The target is a DUF86 domain-containing protein from Cyanophyceae.

Target sequence: MLPREPDYLEDMLEAAKLAQYFVNGIDWETFAQDLMRQAAVMRQFTIIGEAARRISPETQGLLTNIPWRKIIGMRNRLTHEYDDLDIQVVWDTVQIALPGLVNTLETILAEVNGEF

Starting nanobody, numbered sequentially along the chain: EVQLVESGGGLVQPGGSLRLSCAASGRTFSRFAMAWYRQAPGKGRELVAGINVLRRAKYADSVKGRFTISRDNAKNTLYLQMNSLRPEDTAVYYCAARESPINTNDPKPKVNFDYWGQGTLVTVSS

Modelled complex:
Amino acid sequence: MLPREPDYLEDMLEAAKLAQYFVNGIDWETFAQDLMRQAAVMRQFTIIGEAARRISPETQGLLTNIPWRKIIGMRNRLTHEYDDLDIQVVWDTVQIALPGLVNTLETILAEVNGEF
Amino acid sequence: EVQLVESGGGLVQPGGSLRLSCAASGRTFSRFAMAWYRQAPGKGRELVAGINVLRRAKYADSVKGRFTISRDNAKNTLYLQMNSLRPEDTAVYYCAARESPINTNDPKPKVNFDYWGQGTLVTVSS
């Protein structure tokens, strides 16, 4: 693991938690009509993907419970295919994928920062 | 279940070097955080160095800059390179292992080392 990689993992965790925070207590119908909230969540996905892209292939290979391809692929779609992105996919990602990612990142960072 | 066997201990003069090895057998070595502990006569067991599954190392202050921990997952072996040895480094050195919660579906932290070797004696004396 490279010296800066814990910082990138922390960036992923913080952005994932912010995306969850932005939709806390919000239903799909409200989210689908709220363009400002949609943009805020999508920005967090971009931050997650950019931090993930900075993690070395060696470290990614050691962290098999993080869906690297999906995370980096989402950032690429948000950057290059903005008009084609289905907002339902953004919603589903926050609701279905982010809780597991947050738990996984918390476990990793506790192990990295913990005492022996 | 994992079994740990240390080797490489012996008698060395102050300022000398030794390399300790710990051969692991049984379960997949790459899933374990590994450590070296030592115990001097009449004293408690103390951490010398640890290395996690991400290959991040931590050292006791008393050995920083002199000792290097490393792991070879292909050979299922943990190493401790000990340089600039001092009489106070005299101890029985133990290899220890614990399962890492990384890459598991049940990420409950394990802080205790469950698997221990029999130890190898290092004596630093003129």

All structures and binding outcomes described here were computed, and none was measured.

The first mutant combined Gly50→Met in the binder's CDR2 with Pro101→His in CDR3, and the model found it less likely to bind than its parent, the starting design. Gly50 had only grazed target Phe116, while Pro101 had rested against target Thr107 and Glu111. Both replacements added bulk and may have crowded the interface, but the mutant could not be placed reliably enough to check.

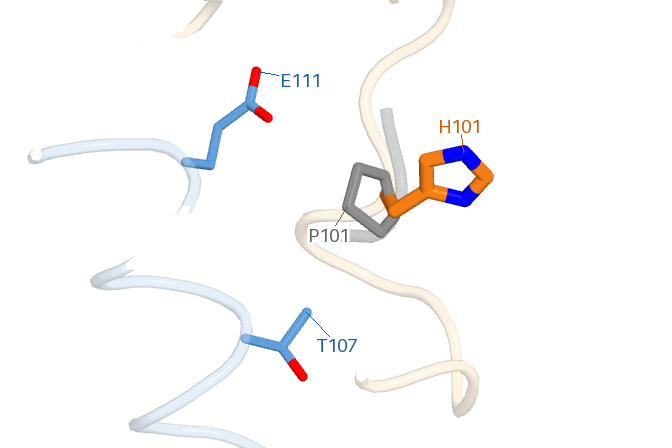
Pro101→His near target Thr107 and Glu111, with the old side chain in gray, the new one in orange and target residues in blue. Each close-up shows one of several predicted models, with close polar atoms joined by dashes; the description keeps to bonds found in a majority of the models.

Ile51→Thr with Asn103→Asp also lowered the predicted likelihood of binding. Binder Ile51 had lain at the fringe of target Phe116. Asn103 had been far more involved, packing against target Leu63 and Thr64 and hydrogen-bonding to Thr64 and the backbone of Leu62 and Thr64. Aspartate cannot donate hydrogen bonds to backbone carbonyls, a plausible cause, although no dependable pose emerged.

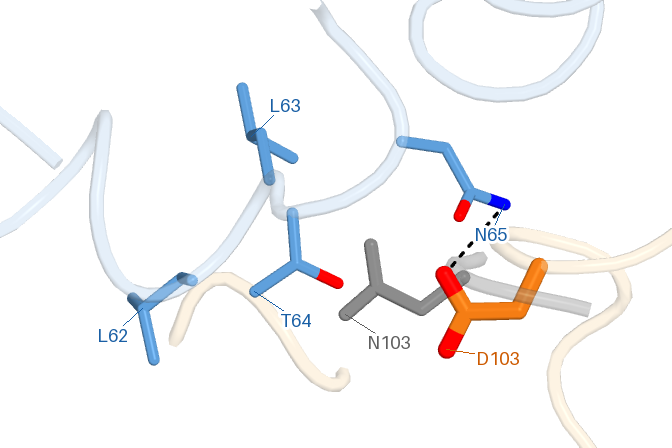
Asn103→Asp beside target Leu62, Leu63, Thr64 and Asn65.

A mutant carrying Asn52→Ser, Lys58→Asn, Ile102→Val and Thr104→Ala was far less likely to bind, by the model. In the parent, Lys58 had hydrogen-bonded to the backbone of target Asn113 and Gly114 and leaned on Phe116, with Asn52 loosely placed nearby. Ile102 had met target Ile108 and Glu111, and the Thr104 backbone had bonded to target Asn65. Every side chain became shorter, so lost reach may have mattered, but the new contacts were uncertain.

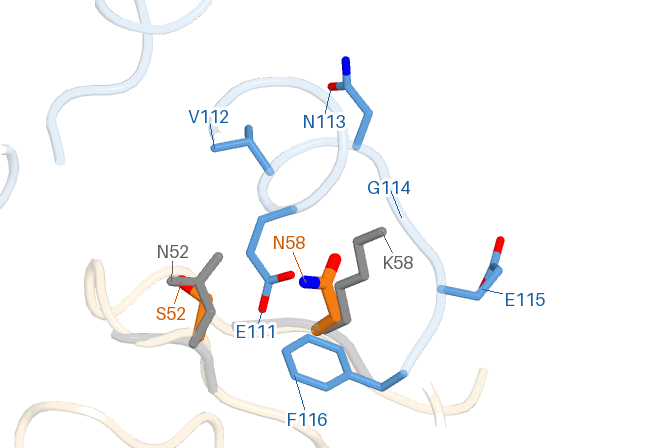
Lys58→Asn and Asn52→Ser, overlaid on the parent's pose, with target residues Glu111 through Phe116.

Predicted binding became much less likely with Ile51→Val, Ile102→His, Asn103→Ala and Pro107→Asp. This set removed the amide that had bonded around target Thr64, and it put polar groups where the binder had packed against target Ile108 and Thr107. CDR3 probably lost much of its hold, though without a trustworthy pose no single mutation could be blamed.

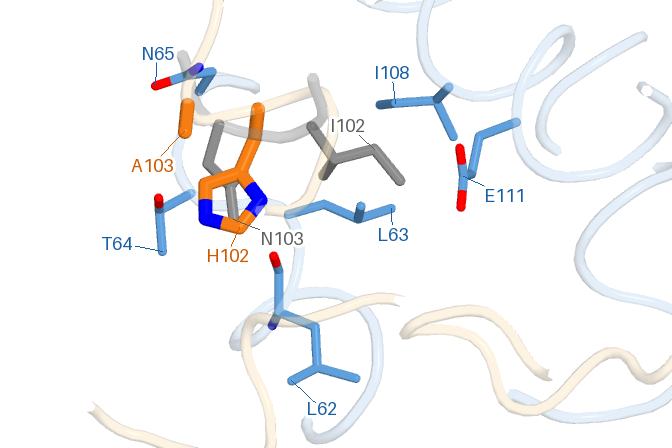
Ile102→His and Asn103→Ala with target Leu62 through Asn65, Ile108 and Glu111.

Gly50→Leu, Arg56→Val, Ile102→Gln and Pro107→Thr together left the nanobody far less likely to bind in the model. Binder Arg56 had stretched along target Met1 and Val112, a span that valine would struggle to cover. Leucine added bulk near target Phe116, and glutamine brought an amide toward the hydrophobic target Ile108. Any of these could have contributed, as the complex had no reliable arrangement.

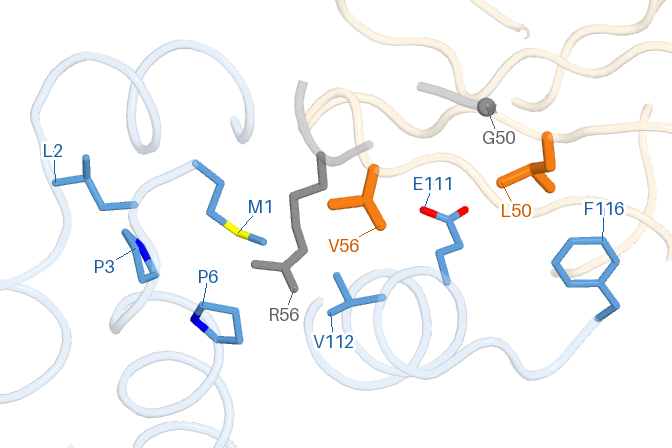
Arg56→Val and Gly50→Leu among target residues including Met1, Pro6, Val112 and Phe116.

Ala33→Val in CDR1 with Thr104→Asn was predicted to be more likely to bind, and this mutant became the parent. Ala33 had scarcely reached target Glu111 and Phe116, whereas valine packed against Phe116. Binder position 104 lost its backbone hydrogen bond to target Asn65 and kept only a faint contact. The added hydrophobic packing seemed the likelier source of the gain, but neither mutation was tried alone.

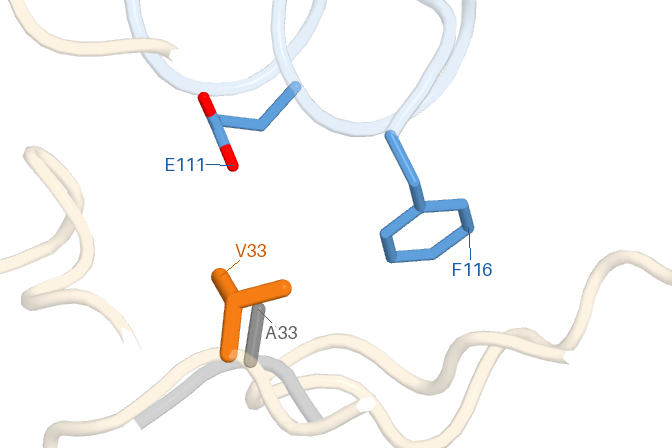
Ala33→Val beside target Glu111 and Phe116.

With Pro101→Gln and Ile102→Val, the modelled chance of binding rose, and both were carried forward. Gln101 traded proline's packing for a backbone hydrogen bond to target Glu111, plausibly through the NH that proline lacks. Val102 kept target Ile108 and Glu111 and also reached Leu63. CDR2 shifted too: Leu54 left target Met1, Leu62 and Leu63 for Val112, while Asn52 packed against that valine and bonded to its backbone.

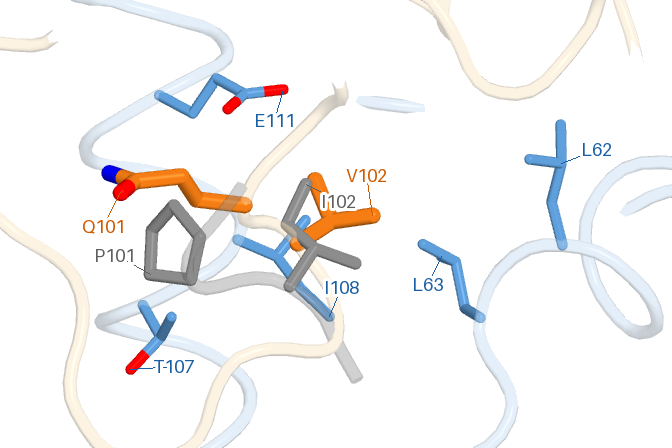
Ile102→Val and Pro101→Gln with target Leu62, Leu63, Thr107, Ile108 and Glu111.

The model judged the combination of Val33→Ile, Asn52→Thr, Asn105→Asp and Val111→Glu less likely to bind than the parent. Ile33 added contact with target Glu111, Asp105 preserved a hydrogen bond to target Asn65, and binder position 111 stayed off the interface. Thr52, however, lost both its bond and its packing with target Val112. Leu54 drifted back toward target Met1 and Leu62, and Arg56 released target Pro6 and Asn113, suggesting that CDR2 had been unseated.

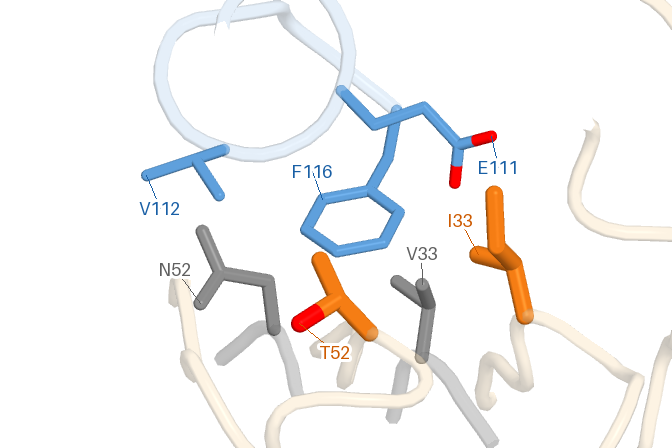
Asn52→Thr and Val33→Ile near target Glu111, Val112 and Phe116.

Ser30→Met with Gly50→Gln left the predicted likelihood of binding about unchanged, so the parent was retained. Met30 only skimmed target Glu58 and Leu62. Gln50 packed against target Phe116, but binder Val33 and Phe113 lost contact with that ring. Elsewhere, Val53 met target Leu62 and Arg56 bonded to the backbone of target Pro3, while Lys58 lost its bond to target Asn113. The gains and losses appeared to cancel.

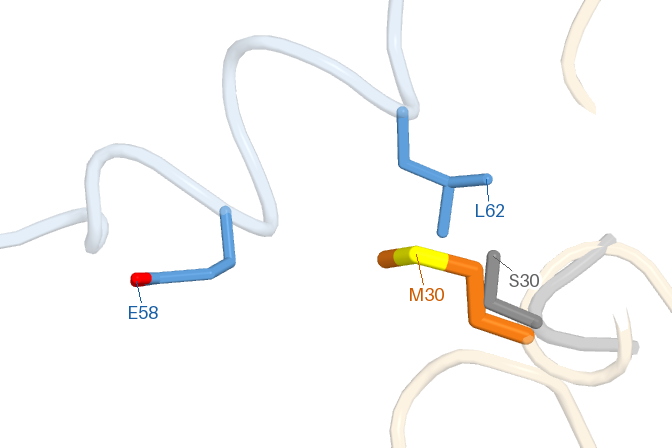
Ser30→Met near target Glu58 and Leu62.

Pairing Ser30→Leu with Gln101→Lys made binding far less likely, according to the model. Binder Ser30 had been marginal to target Leu62, and Gln101 had bonded to target Glu111 through its backbone. Lysine could in principle keep that bond and complement the acid, so the parent's contacts did not explain the drop, and the mutant gave no credible pose.

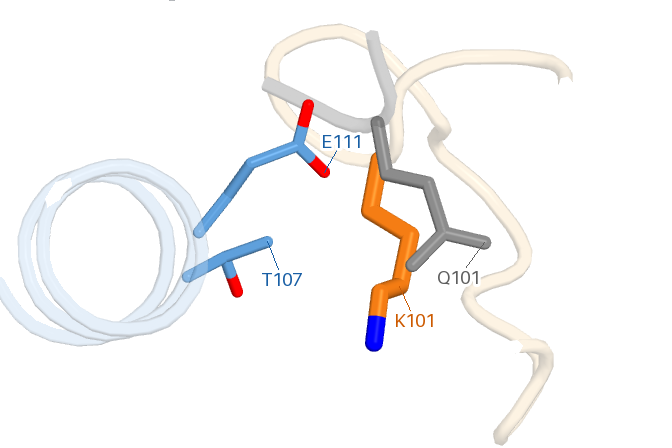
Gln101→Lys beside target Thr107 and Glu111.

Lys58→Arg with Asn103→Asp was computed to be less likely to bind. Arg58 maintained the bonds to the backbone of target Asn113 and Gly114, stayed against Phe116 and added packing on Asn113. Asp103 kept its backbone bond to target Asn65 but lost those to Leu62 and Thor64. This supported the inference that binder position 103 needed a side chain able to donate hydrogen bonds.

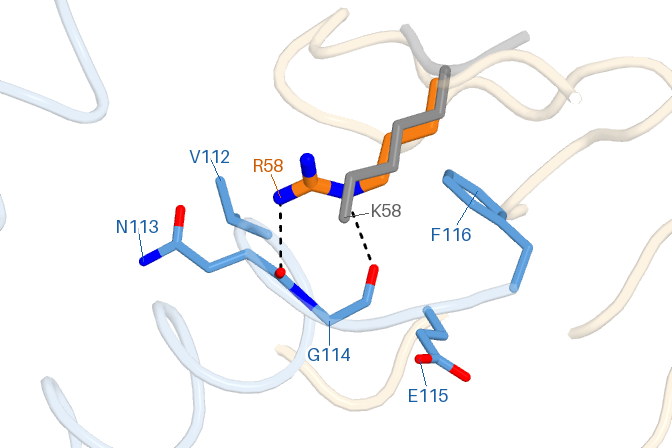
Lys58→Arg alongside target residues Val112 through Phe116.

Ser30→Ile, Lys58→Arg, Asn104→Ala and Val111→Pro produced a mutant that was more likely to bind, by the model, and it became the parent. Arg58 engaged target Asn113, Gly114 and Phe116 as lysine had. Ile30 and Ala104 remained peripheral, near target Leu62 and Thr107 respectively, and binder Pro111 made no lasting contact. Val102 lost its packing on target Glu111, and Asn105 its bond to target Asn65. The contacts did not account for the gain, though proline may have stiffened CDR3.

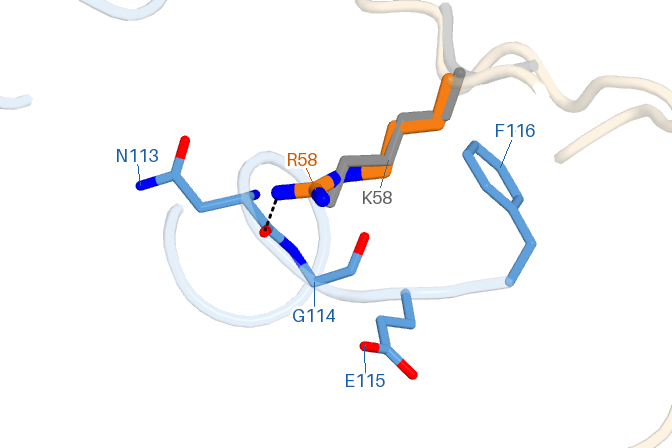
Lys58→Arg with target Asn113, Gly114, Glu115 and Phe116.

Asn52→Asp and the reversion Arg58→Lys reduced the modelled chance of binding. Lysine reproduced arginine's contacts, which pointed toward binder position 52. There, asparagine had bonded to the backbone of target Val112 and touched Phe116. Aspartate did neither and placed a negative charge close to target Glu111, so repulsion probably compounded the lost bond.

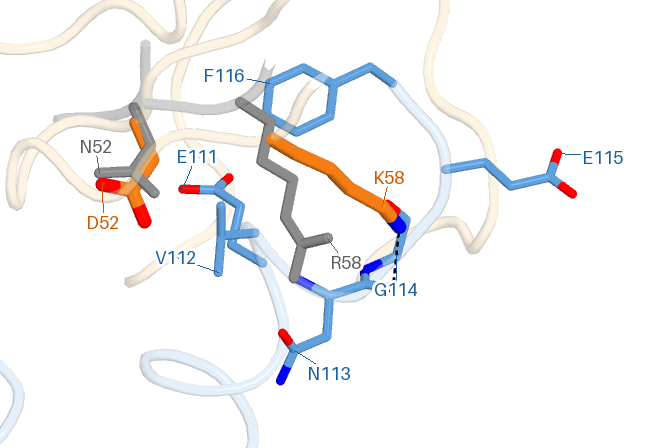
Arg58→Lys and Asn52→Asp with target residues Glu111 through Phe116.

The mutant with Val33→His and Arg58→Asn came out less likely to bind in the prediction. His33 hydrogen-bonded to target Glu111 and packed there and on Phe116, while binder Arg55 and Asn73 picked up target Glu58. Asn58 still touched target Phe116 but no longer bonded to the Asn113 and Gly114 backbone. Ser100 also lost target Glu111, and Arg56 lost target Val112. The new contacts apparently did not compensate.

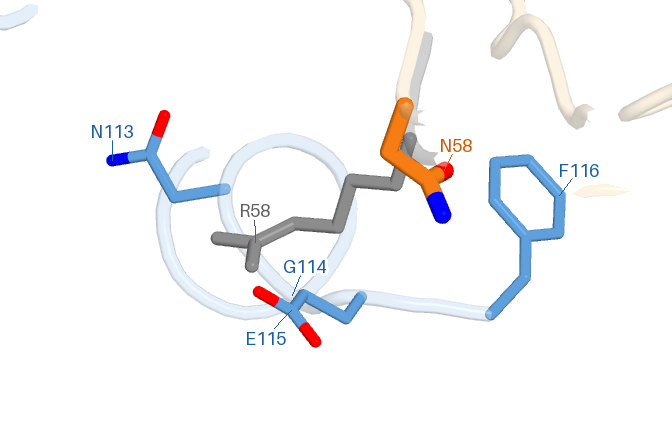
Arg58→Asn beside target Asn113, Gly114, Glu115 and Phe116.

By the model, Phe29→Ile with Val102→Ile made binding less likely. The restored isoleucine touched more of the target, adding Leu62 and Glu111 to Leu63 and Ile108, and binder Arg31 gained bonds to the backbone of target Gly61 and Leu62. Asn52 slipped off target Phe116, but the contacts otherwise offered little explanation. Binder position 29 had no steady partner in either form, so its aromatic ring may have been supporting CDR1 itself.

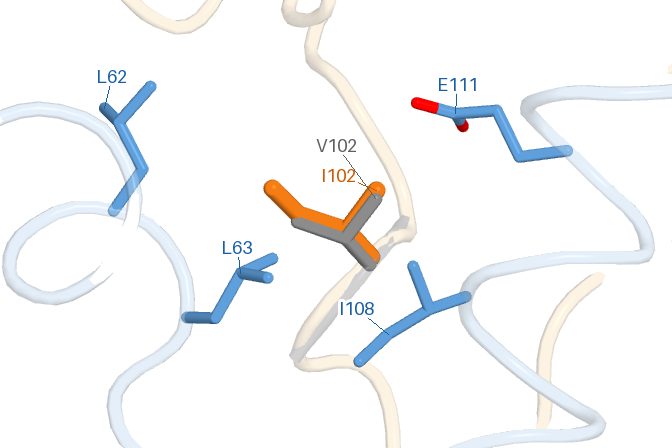
Val102→Ile among target Leu62, Leu63, Ile108 and Glu111.

Arg31→Lys with Arg56→His sharply cut the predicted likelihood of binding. Binder Arg31 had merely brushed target Leu62, and lysine lost even that. Arg56 had formed a salt bridge with target Asp7, bonded to Asn113 and lain against Pro6 and Val112. Histidine, shorter and mostly neutral, held only target Val112, through packing and a bond to its backbone. Losing arginine's reach and charge was the likeliest cause, despite new contacts between binder Val102 and target Glu111.

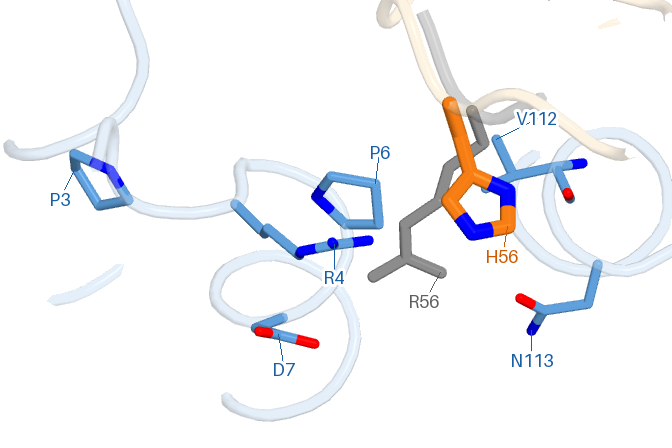
Arg56→His with target Pro3, Arg4, Pro6, Asp7, Val112 and Asn113.

Ile30→Val and Ile51→Trp gave a nanobody that the model rated less likely to bind. Val30 settled against target Leu62, and Val33 and Val102 gained packing on target Glu111. Trp51, for all its size, still hardly reached target Phe116, and binder Asn52 lost contact with that ring. The bulky indole may have disturbed CDR2, although the contacts did not settle the cause.

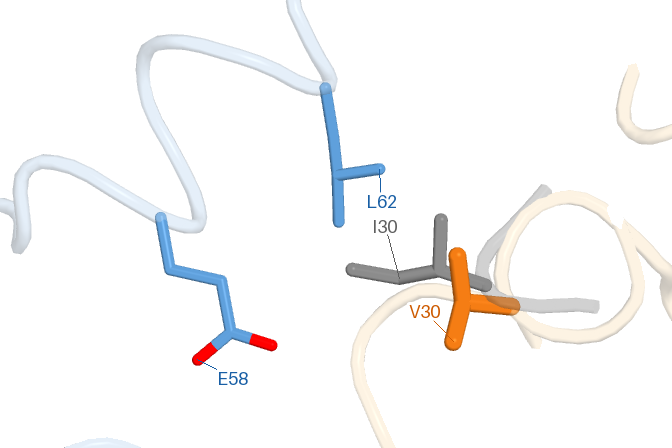
Ile30→Val near target Glu58 and Leu62.

With Ile30→Arg and Leu54→Tyr, binding was predicted to be far less likely. Arg30 stayed at the margin of target Glu58 and Leu62 without forming a salt bridge. Tyr54 kept target Val112 but exchanged Pro6 for Met1. The larger, more polar ring may have fitted this hydrophobic patch poorly, though so modest a change in contacts did not fully explain the size of the drop.

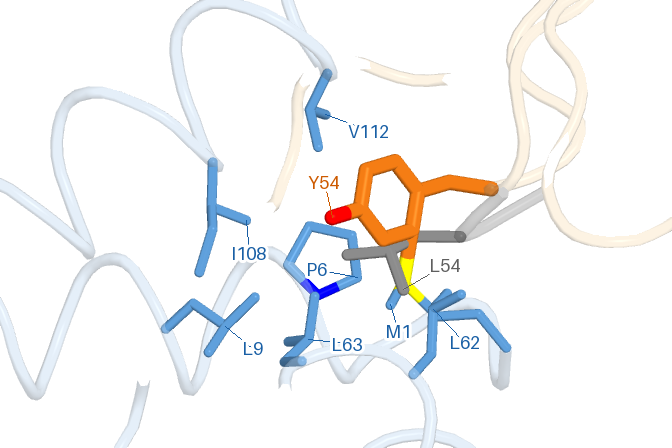
Leu54→Tyr among target residues including Met1, Pro6, Leu9 and Val112.

The best design overall was the last parent, which carried Ser30→Ile, Ala33→Val, Lys58→Arg, Pro101→Gln, Ile102→Val, Thr104→Ala and Val111→Pro. By the model it was far more likely to bind than the starting nanobody, and its interface was confidently predicted.

Final sequence: EVQLVESGGGLVQPGGSLRLSCAASGRTFIRFVMAWYRQAPGKGRELVAGINVLRRARYADSVKGRFTISRDNAKNTLYLQMNSLRPEDTAVYYCAARESQVNANDPKPKPNFDYWGQGTLVTVSS

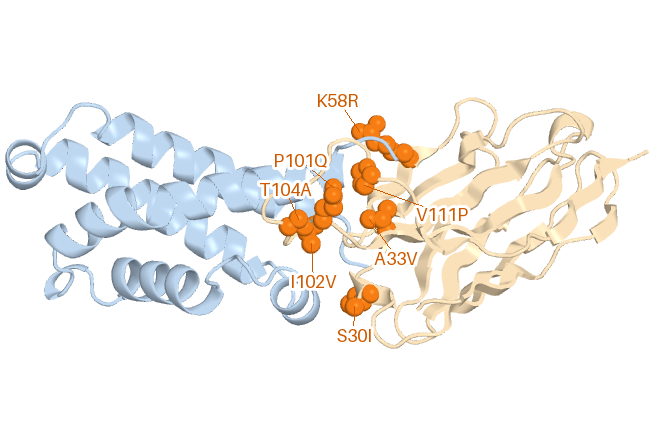
The whole final complex, with the target in pale blue, the binder in pale orange and side chains that differ from the start as orange spheres.

The predictions favored a binder that gripped the target's C-terminal stretch, Glu111 to Phe116. Binder Val33, Leu47, Asn52, Arg58 and Phe113 surrounded target Phe116. The nearby target backbone suited hydrogen-bond donors: a neutral amide at binder position 52 and a long basic side chain at 58. Leucine at 54 covered target Pro6 and Val112, and arginine at 56 linked that patch to target Asp7 and Asn113.

In CDR3, the favored arrangement met target Glu111 with Arg98, Ser100 and the backbone of Gln101. It placed a compact hydrophobic residue at 102 against target Leu63 and Ile108, asparagine at 103 along target Leu62 to Asn65, and Pro107 on target Thr107.

The predictions argued against aspartate at binder positions 52 and 103, shorter side chains at 56 and 58, tyrosine at 54, histidine or lysine at 101, and polar residues at 102. Extra contacts around target Glu58 and Leu62 brought no evident benefit. Because every mutant carried several mutations, each of these preferences remained an inference.